Target, a bacterial ferrous iron transporter FeoA-like domain-containing protein: MHNREDIIPLAELRAGQKARVIYTSVYGRGLLQHLADMGISEGSEIEVIAPGRPGPFLIEIKNTSLAIGQGIANKIMVDQKV

Starting antibody Fv, numbered sequentially along each chain: VH: EVKLVESGGGLGQPGGSLRLSCATSGFTFSDYYMNWARQPPGKALEWLGFIRSKSRGETTEYSASVKGRFTISRDNSQGILYLQMNTLRAEDSATYYCAREDYFWLDYWGQGTSVTVSS VL: DVLMTQTPLSLPVSLGDQASISCRFSQSLLDPNSFLFIEWYLQKSGQSPKLLIYKASSLASGVPDRFSGSGSGTDFTLKISRVEAEDLGVYYCFQISKKTGTFGGGTKLEIK

Backbone model:
């Protein structure tokens, strides 16, 4: 079963936590394509390496480490239960 | 098979009350958020509110149009969703639907029950 | 708050025509926890609504592939490549947030 609150921003995860991308709340422009080019799309599995604060949000996706801004991490919506 | 069946509709008086029921089967009712919507005759669907699952505390949220007058509740042991409608108004005349929620879409709907509030 | 506009309100067609229905958000102060996808529902005459498309473009179970959904951000479109008689009825877009839900005003697909 899937409740609406099971979907949370990636930015709320802590180091070592894993989740699957359900959607991204990013508008128009090339940003959607840029996220997809980095492997961030529906169904992607993400592990948080370091949540930042201070500093960037560090993740692992498809065995690749990426740094993203906190604003972007707040717009990647994930579910830890899947 | 998932099934939802509304009942309890009928004629109401302005200022009066009605309680609608939605009997469910074919799924673990307590695990799901449940929604109410309505449709006045010949008009668009209107979302009314929802109640959270047992694990999420069964808290409720309402549209501005019914907040303070309508109360959503659930009986998880019987698998029944309720809508208590108080302080009825003529604009509450509609077909009322219950719907099951998966993430943020309403995947199963009942057949509806009709409410008429006469002057 | 997000204002949702669904167009057209009425869409007369002949069987076999392509049909296109739009749902558009006006941009306002958005809650970052809002779900910025829409769902499409079909309500046939005398029936309850049925889920047709979720997450803007995913077809619900049993929905034929002549239906497609597209869009992102503020503009979403439902298309029917070749209208059949069972496709007639009223189409609704729907958006949900953590605490609310909103239906569009509906589009009646009907024979001209």
């Amino acid at each position: 079963m899937h409740n609406r609150e099971d979907i949370i921003p990636l930015a709320e995860l802590r180091a070592g936590q894993k989740a699957r991308v359900i959607y991204t709340s990013v508008y128009g422009r090339g940003l959607l394509q840029h996220l997809a080019d980095m492997g961030i799309s529906e169904g992607s599995e993400i592990e948080v390496i370091a949540p930042g604060r201070p500093g960037p949000f560090l993740i692992e996706i498809k065995n690749t480490s990426l740094a993203i801004g906190q604003g972007i991490a707040n717009k990647i919506m994930v579910d830890q239960k899947v | 098979e998932v099934k939802l069946v509304e009942s309890g509709g009928g004629l109401g008086q302005p200022g009066g009350s009605l309680r609608l029921s939605c009997a469910t089967s074919g799924f673990t009712f307590s695990d799901y958020y449940m929604n109410w919507a309505r449709q006045p005759p010949g008009k668009a669907l209107e979302w009314l509110g929802f109640i959270r699952s047992k694990s999420r505390g069964e808290t409720t949220e309402y549209s501005a149009s019914v907040k303070g007058r309508f109360t959503i509740s659930r009986d998880n042991s019987q698998g029944i969703l309720y809508l208590q409608m108080n302080t009825l108004r003529a604009e509450d005349s509609a077909t009322y639907y219950c719907a099951r929620e998966d993430y943020f879409w309403l995947d199963y709907w009942g057949q509806g029950t009709s409410v008429t509030v006469s002057s | 708050d997000v204002l949702m506009t669904q167009t057209p309100l009425s869409l007369p067609v002949s069987l076999g025509d392509q049909a296109s229905i739009s749902c558009r958000f006006s941009q306002s102060l958005l809650d970052p926890n809002s779900f910025l996808f829409i769902e499409w529902y079909l309500q046939k005459s005398g029936q309850s609504p049925k889920l047709l498309i979720y997450k803007a473009s995913s077809l619900a179970s049993g929905v034929p592939d002549r239906f497609s959904g597209s869009g992102s951000g503020t503009d979403f479109t439902l298309k029917i490549s070749r209208v059949e008689a069972e496709d007639l009825g009223v189409y609704y877009c729907f958006q949900i947030s953590k605490k609310t839900g909103t239906f569009g005003g509906g589009t009646k697909l009907e024979i001209k």

All structures and binding outcomes here come from computational prediction, and none is measured.

## Design 1: heavy F104L

Heavy F104, in CDR-H3, rests against target I7 and Y23. Leucine is predicted to boost binding, and this design becomes the incumbent. L104 touches target R4 and I7, and heavy N35 gains a hydrogen bond to R4, although heavy Y33 leaves R4 and hydrogen bonds to target N3 disappear. The smaller side chain may let R4 settle more favorably.

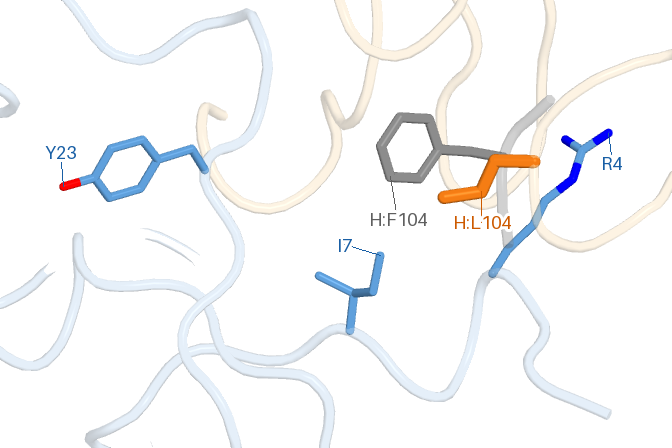
Heavy F104L is shown with target R4, I7 and Y23, the old side chain in gray, the new in orange and the target residues in blue. The close-ups each come from a single predicted structure, whose polar contacts are dashed; the discussion ignores those that don't recur across predictions.

## Design 2: heavy F50Y/R56S

In CDR-H2, heavy F50 contacts target R4, while heavy R56 hydrogen-bonds to target N3 and forms salt bridges with E5 and D6. The modelled interface deteriorates sharply. No reliable pose emerges, so neither mutation can be singled out.

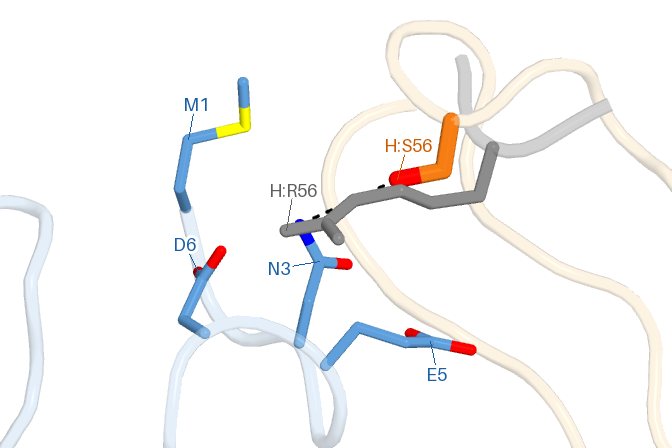
Heavy R56S is shown with target M1, N3, E5 and D6.

## Design 3: heavy R56Y/light N33R

Besides engaging target N3, E5 and D6, heavy R56 lies near the like-charged target K81. Light N33, in CDR-L1, touches target P9. Together the mutations are predicted to boost binding, and both are carried forward. Heavy Y56 lies against target N3 and E5 and hydrogen-bonds to D6, while light R33 only grazes target P9, N74 and M77. Relief of charge repulsion may contribute, but neither mutation is tested alone.

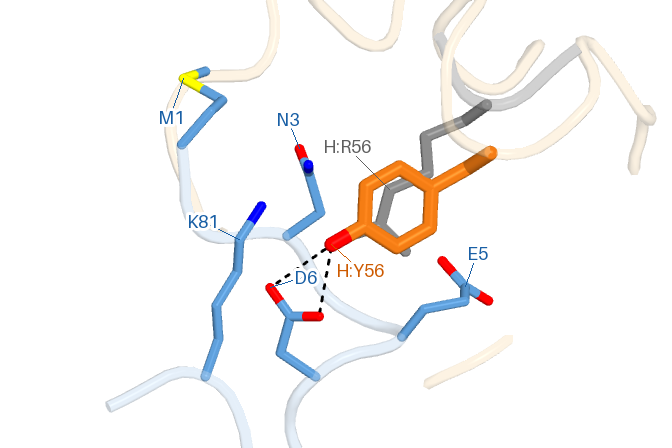
Heavy R56Y is shown with target M1, N3, E5, D6 and K81.

## Design 4: light I38F/S97D

Light I38, in CDR-L1, meets target S25 through packing and a backbone hydrogen bond. The backbone of light S97, in CDR-L3, bonds to target R4. This pair is predicted to diminish binding greatly. Light D97 keeps its bond, but F38 scarcely reaches target S25, and light F37 loses target T24. The bulkier ring may displace CDR-L1, although the new charge could also matter.

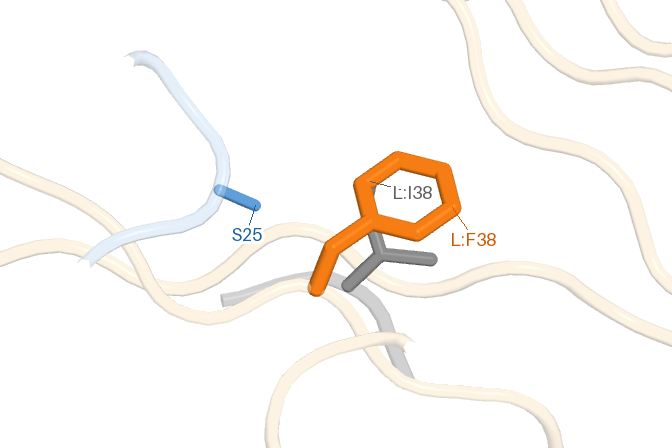
Light I38F is shown with target S25.

## Design 5: heavy E101D/W105K

In CDR-H3, heavy E101 forms a salt bridge with target R4, whereas heavy W105 has no persistent target contact. The modelled interface deteriorates severely, leaving no dependable pose. Aspartate may be too short to hold R4, though the paired change leaves this uncertain.

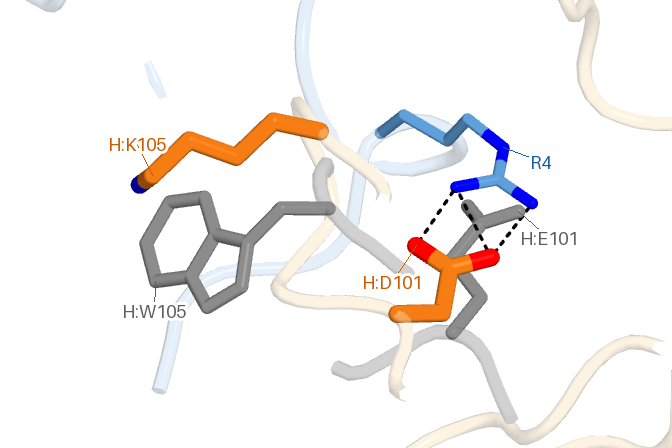
Heavy E101D/W105K is shown with target R4.

## Design 6: heavy Y32I/N35Q

In CDR-H1, heavy Y32 touches target M1, and heavy N35 hydrogen-bonds to target R4. Predicted binding diminishes. Heavy I32 still meets M1, but heavy Q35 only brushes R4, and light T100 loses its backbone bond to that arginine. The longer amide may fit poorly there.

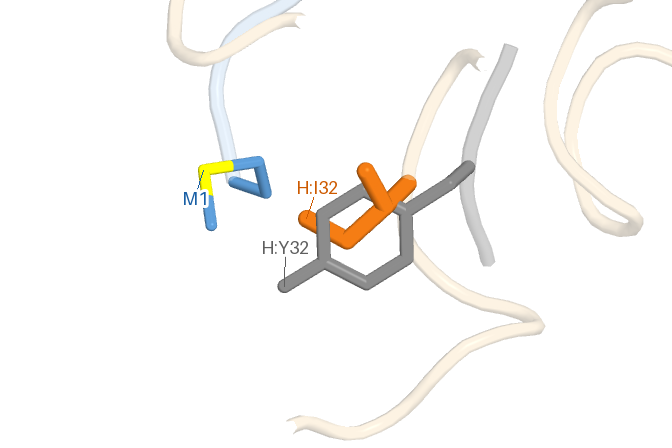
Heavy Y32I is shown with target M1.

## Design 7: heavy Y33F

Heavy Y33, in CDR-H1, lies along target N3, R4 and E5 and hydrogen-bonds to E5. Predicted binding is essentially unchanged, so the incumbent stays. Phenylalanine preserves the packing without that bond, and heavy Y103 gains a backbone bond to target R4. The ring appears to matter more than its hydroxyl.

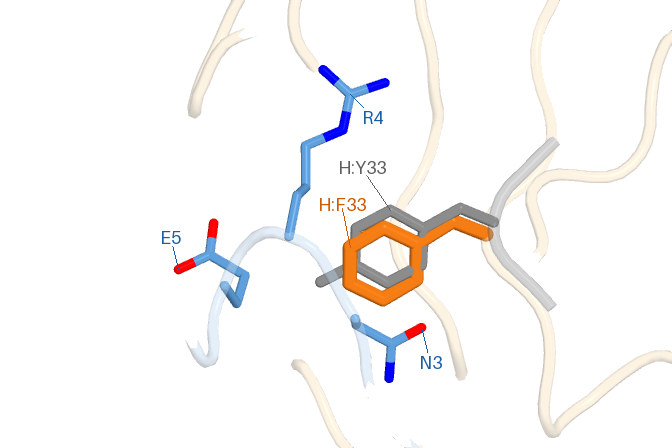
Heavy Y33F is shown with target N3, R4 and E5.

## Design 8: light T100R

Light T100, in CDR-L3, hydrogen-bonds to target R4 through its backbone. The modelled interface holds about level, and the mutation is not kept. Arginine makes the same bond, which probably depends little on the side chain.

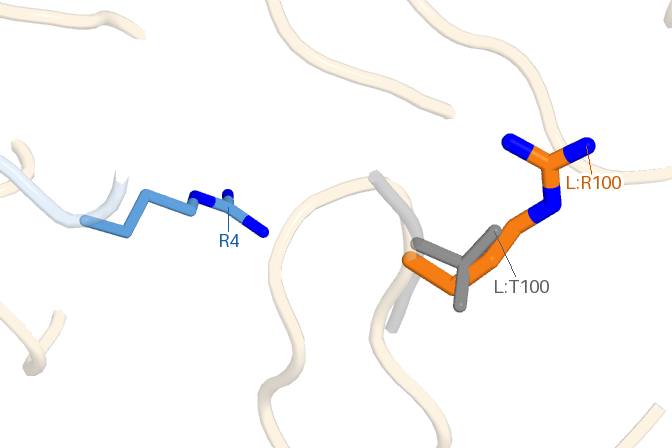
Light T100R is shown with target R4.

## Design 9: heavy E101R

Heavy E101, the salt-bridge partner of target R4, becomes arginine. The reversal is predicted to diminish binding drastically. No pose is trustworthy, but replacing attraction to R4 with repulsion is a likely cause.

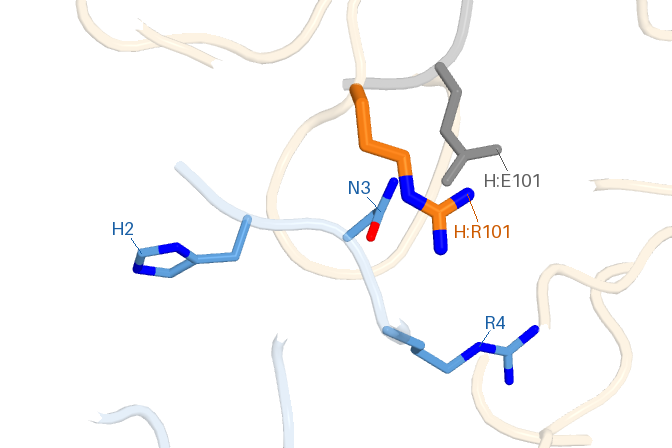
Heavy E101R is shown with target H2, N3 and R4.

## Design 10: light S97E/K98E

In CDR-L3, light S97 bonds to target R4, and light K98 to the backbone of target I7. With two glutamates, the modelled interface deteriorates markedly. Light E97 retains its backbone bond, while E98 loses target I7 and only skims R4 and E5. Added negative charge may be unwelcome near target E5, consistent with design 4.

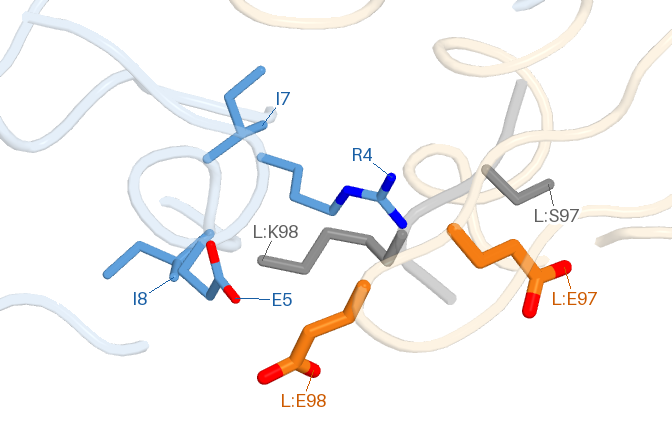
Light S97E/K98E is shown with target R4, E5, I7 and I8.

## Design 11: heavy R52N/light F35G

Heavy R52, in CDR-H2, forms a salt bridge with target E5, and light F35, in CDR-L1, contacts target V26. Predicted binding diminishes steeply, and the antibody cannot be placed with confidence. Losing the charge, the aromatic packing or both could be responsible.

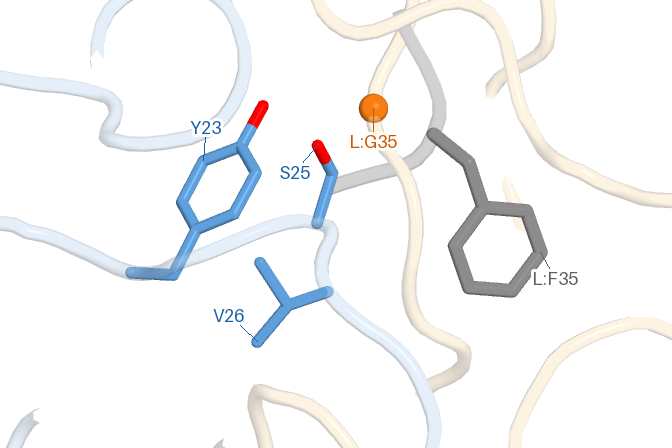
Light F35G is shown with target Y23, S25 and V26.

## Design 12: heavy S55K/E101Y

Heavy S55, in CDR-H2, makes no lasting target contact, while heavy E101 pairs with target R4. The mutations are predicted to diminish binding greatly and yield no reliable pose. Every design replacing E101 shares this result, suggesting that both its charge and its reach matter.

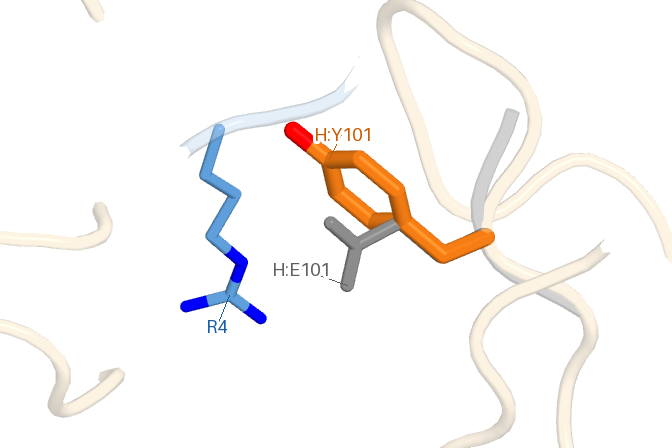
Heavy E101Y is shown with target R4, the variant overlaid on the earlier design's pose.

## Design 13: heavy W105K/light F35Y

Heavy W105 has no stable target partner, and light F35 touches target V26. The modelled interface improves, and both mutations enter the incumbent. Light Y35 now hydrogen-bonds to the backbone of target R4 and nestles among R4, I7, T24 and M77, while heavy K105 still lacks a steady contact. The tyrosine's new contacts offer a plausible explanation, but an indirect contribution from the lysine remains possible. Tolerance of W105K here also points toward E101D as the liability in design 5.

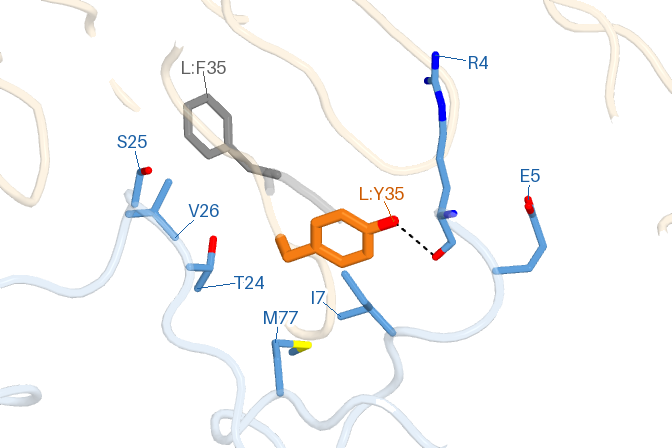
Light F35Y is shown with target R4, E5, I7, T24, S25, V26 and M77.

## Design 14: light Q27L

Light Q27, in CDR-L1, has no consistent target contact. Leucine leaves predicted binding about the same and is not retained. It too stays off the target, and contacts lost elsewhere, light R33 with target P9 and light G73 with target Y27, appear to cost little.

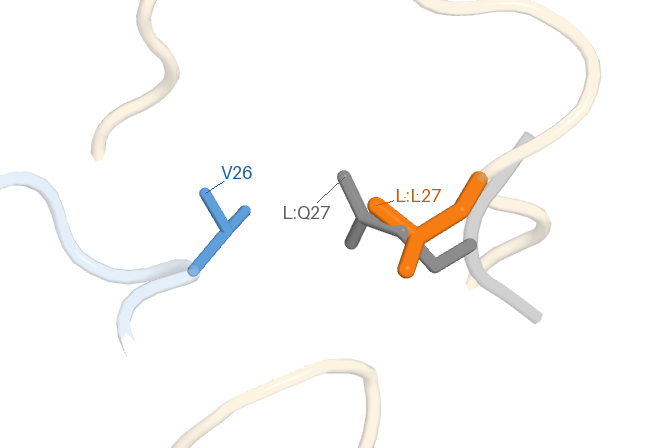
Light Q27L is shown with target V26.

## Design 15: light I96E

Light I96, in CDR-L3, sits against target R4. Glutamate is predicted to diminish binding strongly, despite forming a salt bridge with R4. Heavy L104 gains contact with target I7, but heavy N35 loses its bond to R4, and light F25 and I38 lose their packing against target V26 and S25, respectively. An extra charge in this closely packed site may disturb more than the salt bridge repays.

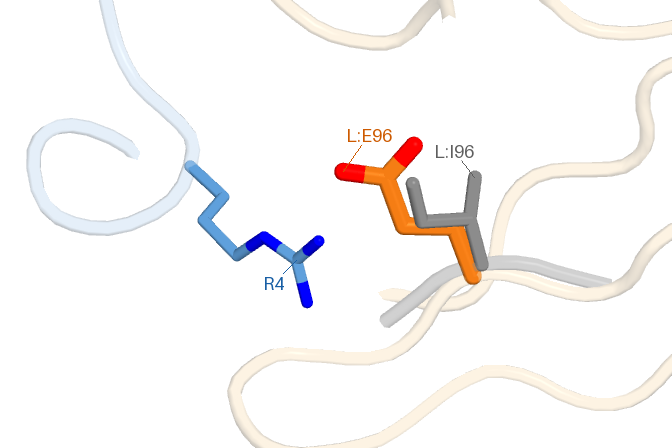
Light I96E is shown with target R4.

## Design 16: heavy Y56H/light F37M

Heavy Y56 covers target N3, E5 and D6 and hydrogen-bonds to D6. Light F37, in CDR-L1, contacts target I7, I22 and T24. The modelled interface deteriorates substantially. Heavy H56 keeps only target E5, and light M37 makes marginal contact with target I7, I22 and S25, although heavy Y33 gains a bond to target N3. Reduced packing at either position could explain the loss.

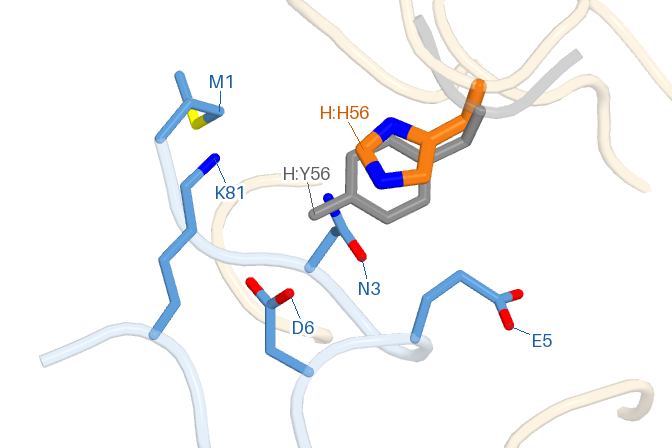
Heavy Y56H is shown with target M1, N3, E5, D6 and K81.

## Final design and target preferences

Design 13 is the best overall. It carries heavy R56Y/F104L/W105K and light N33R/F35Y, and is predicted to bind far better than the start.

Final sequence: VH: EVKLVESGGGLGQPGGSLRLSCATSGFTFSDYYMNWARQPPGKALEWLGFIRSKSYGETTEYSASVKGRFTISRDNSQGILYLQMNTLRAEDSATYYCAREDYLKLDYWGQGTSVTVSS VL: DVLMTQTPLSLPVSLGDQASISCRFSQSLLDPRSYLFIEWYLQKSGQSPKLLIYKASSLASGVPDRFSGSGSGTDFTLKISRVEAEDLGVYYCFQISKKTGTFGGGTKLEIK

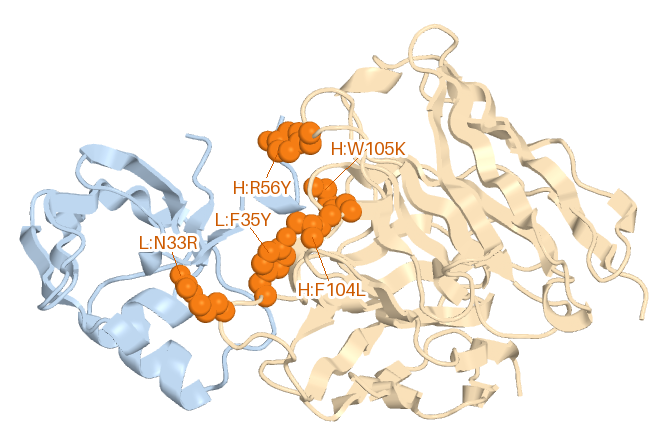
The final complex is shown with the target in pale blue, the binder in pale orange and side chains that differ from the start as orange spheres.

The predictions favor a binder that encloses target R4, using glutamate at heavy 101 for the salt bridge, asparagine at heavy 35 for a hydrogen bond, and nonpolar packing from heavy F50, heavy L104 and light I96. Nearby, they favor a positive heavy R52 against target E5, an aromatic ring at heavy 33, and tyrosine at heavy 56 reaching target D6. Heavy Y103 and light K55 bond to target D79 and E42, respectively, though neither is varied.

In CDR-L1, the favored arrangement places aromatic light Y35 and F37 against target I7 and T24, with light I38 beside target S25. Light 27 and 100 tolerate the substitutions tried.

The predictions argue against replacing heavy E101 or putting an acid at light 96. On the less certain evidence of paired mutations, they also disfavor acids at light 97 and 98, extra bulk at heavy 35 or light 38, and smaller side chains at heavy 52 and 56 or light 35 and 37.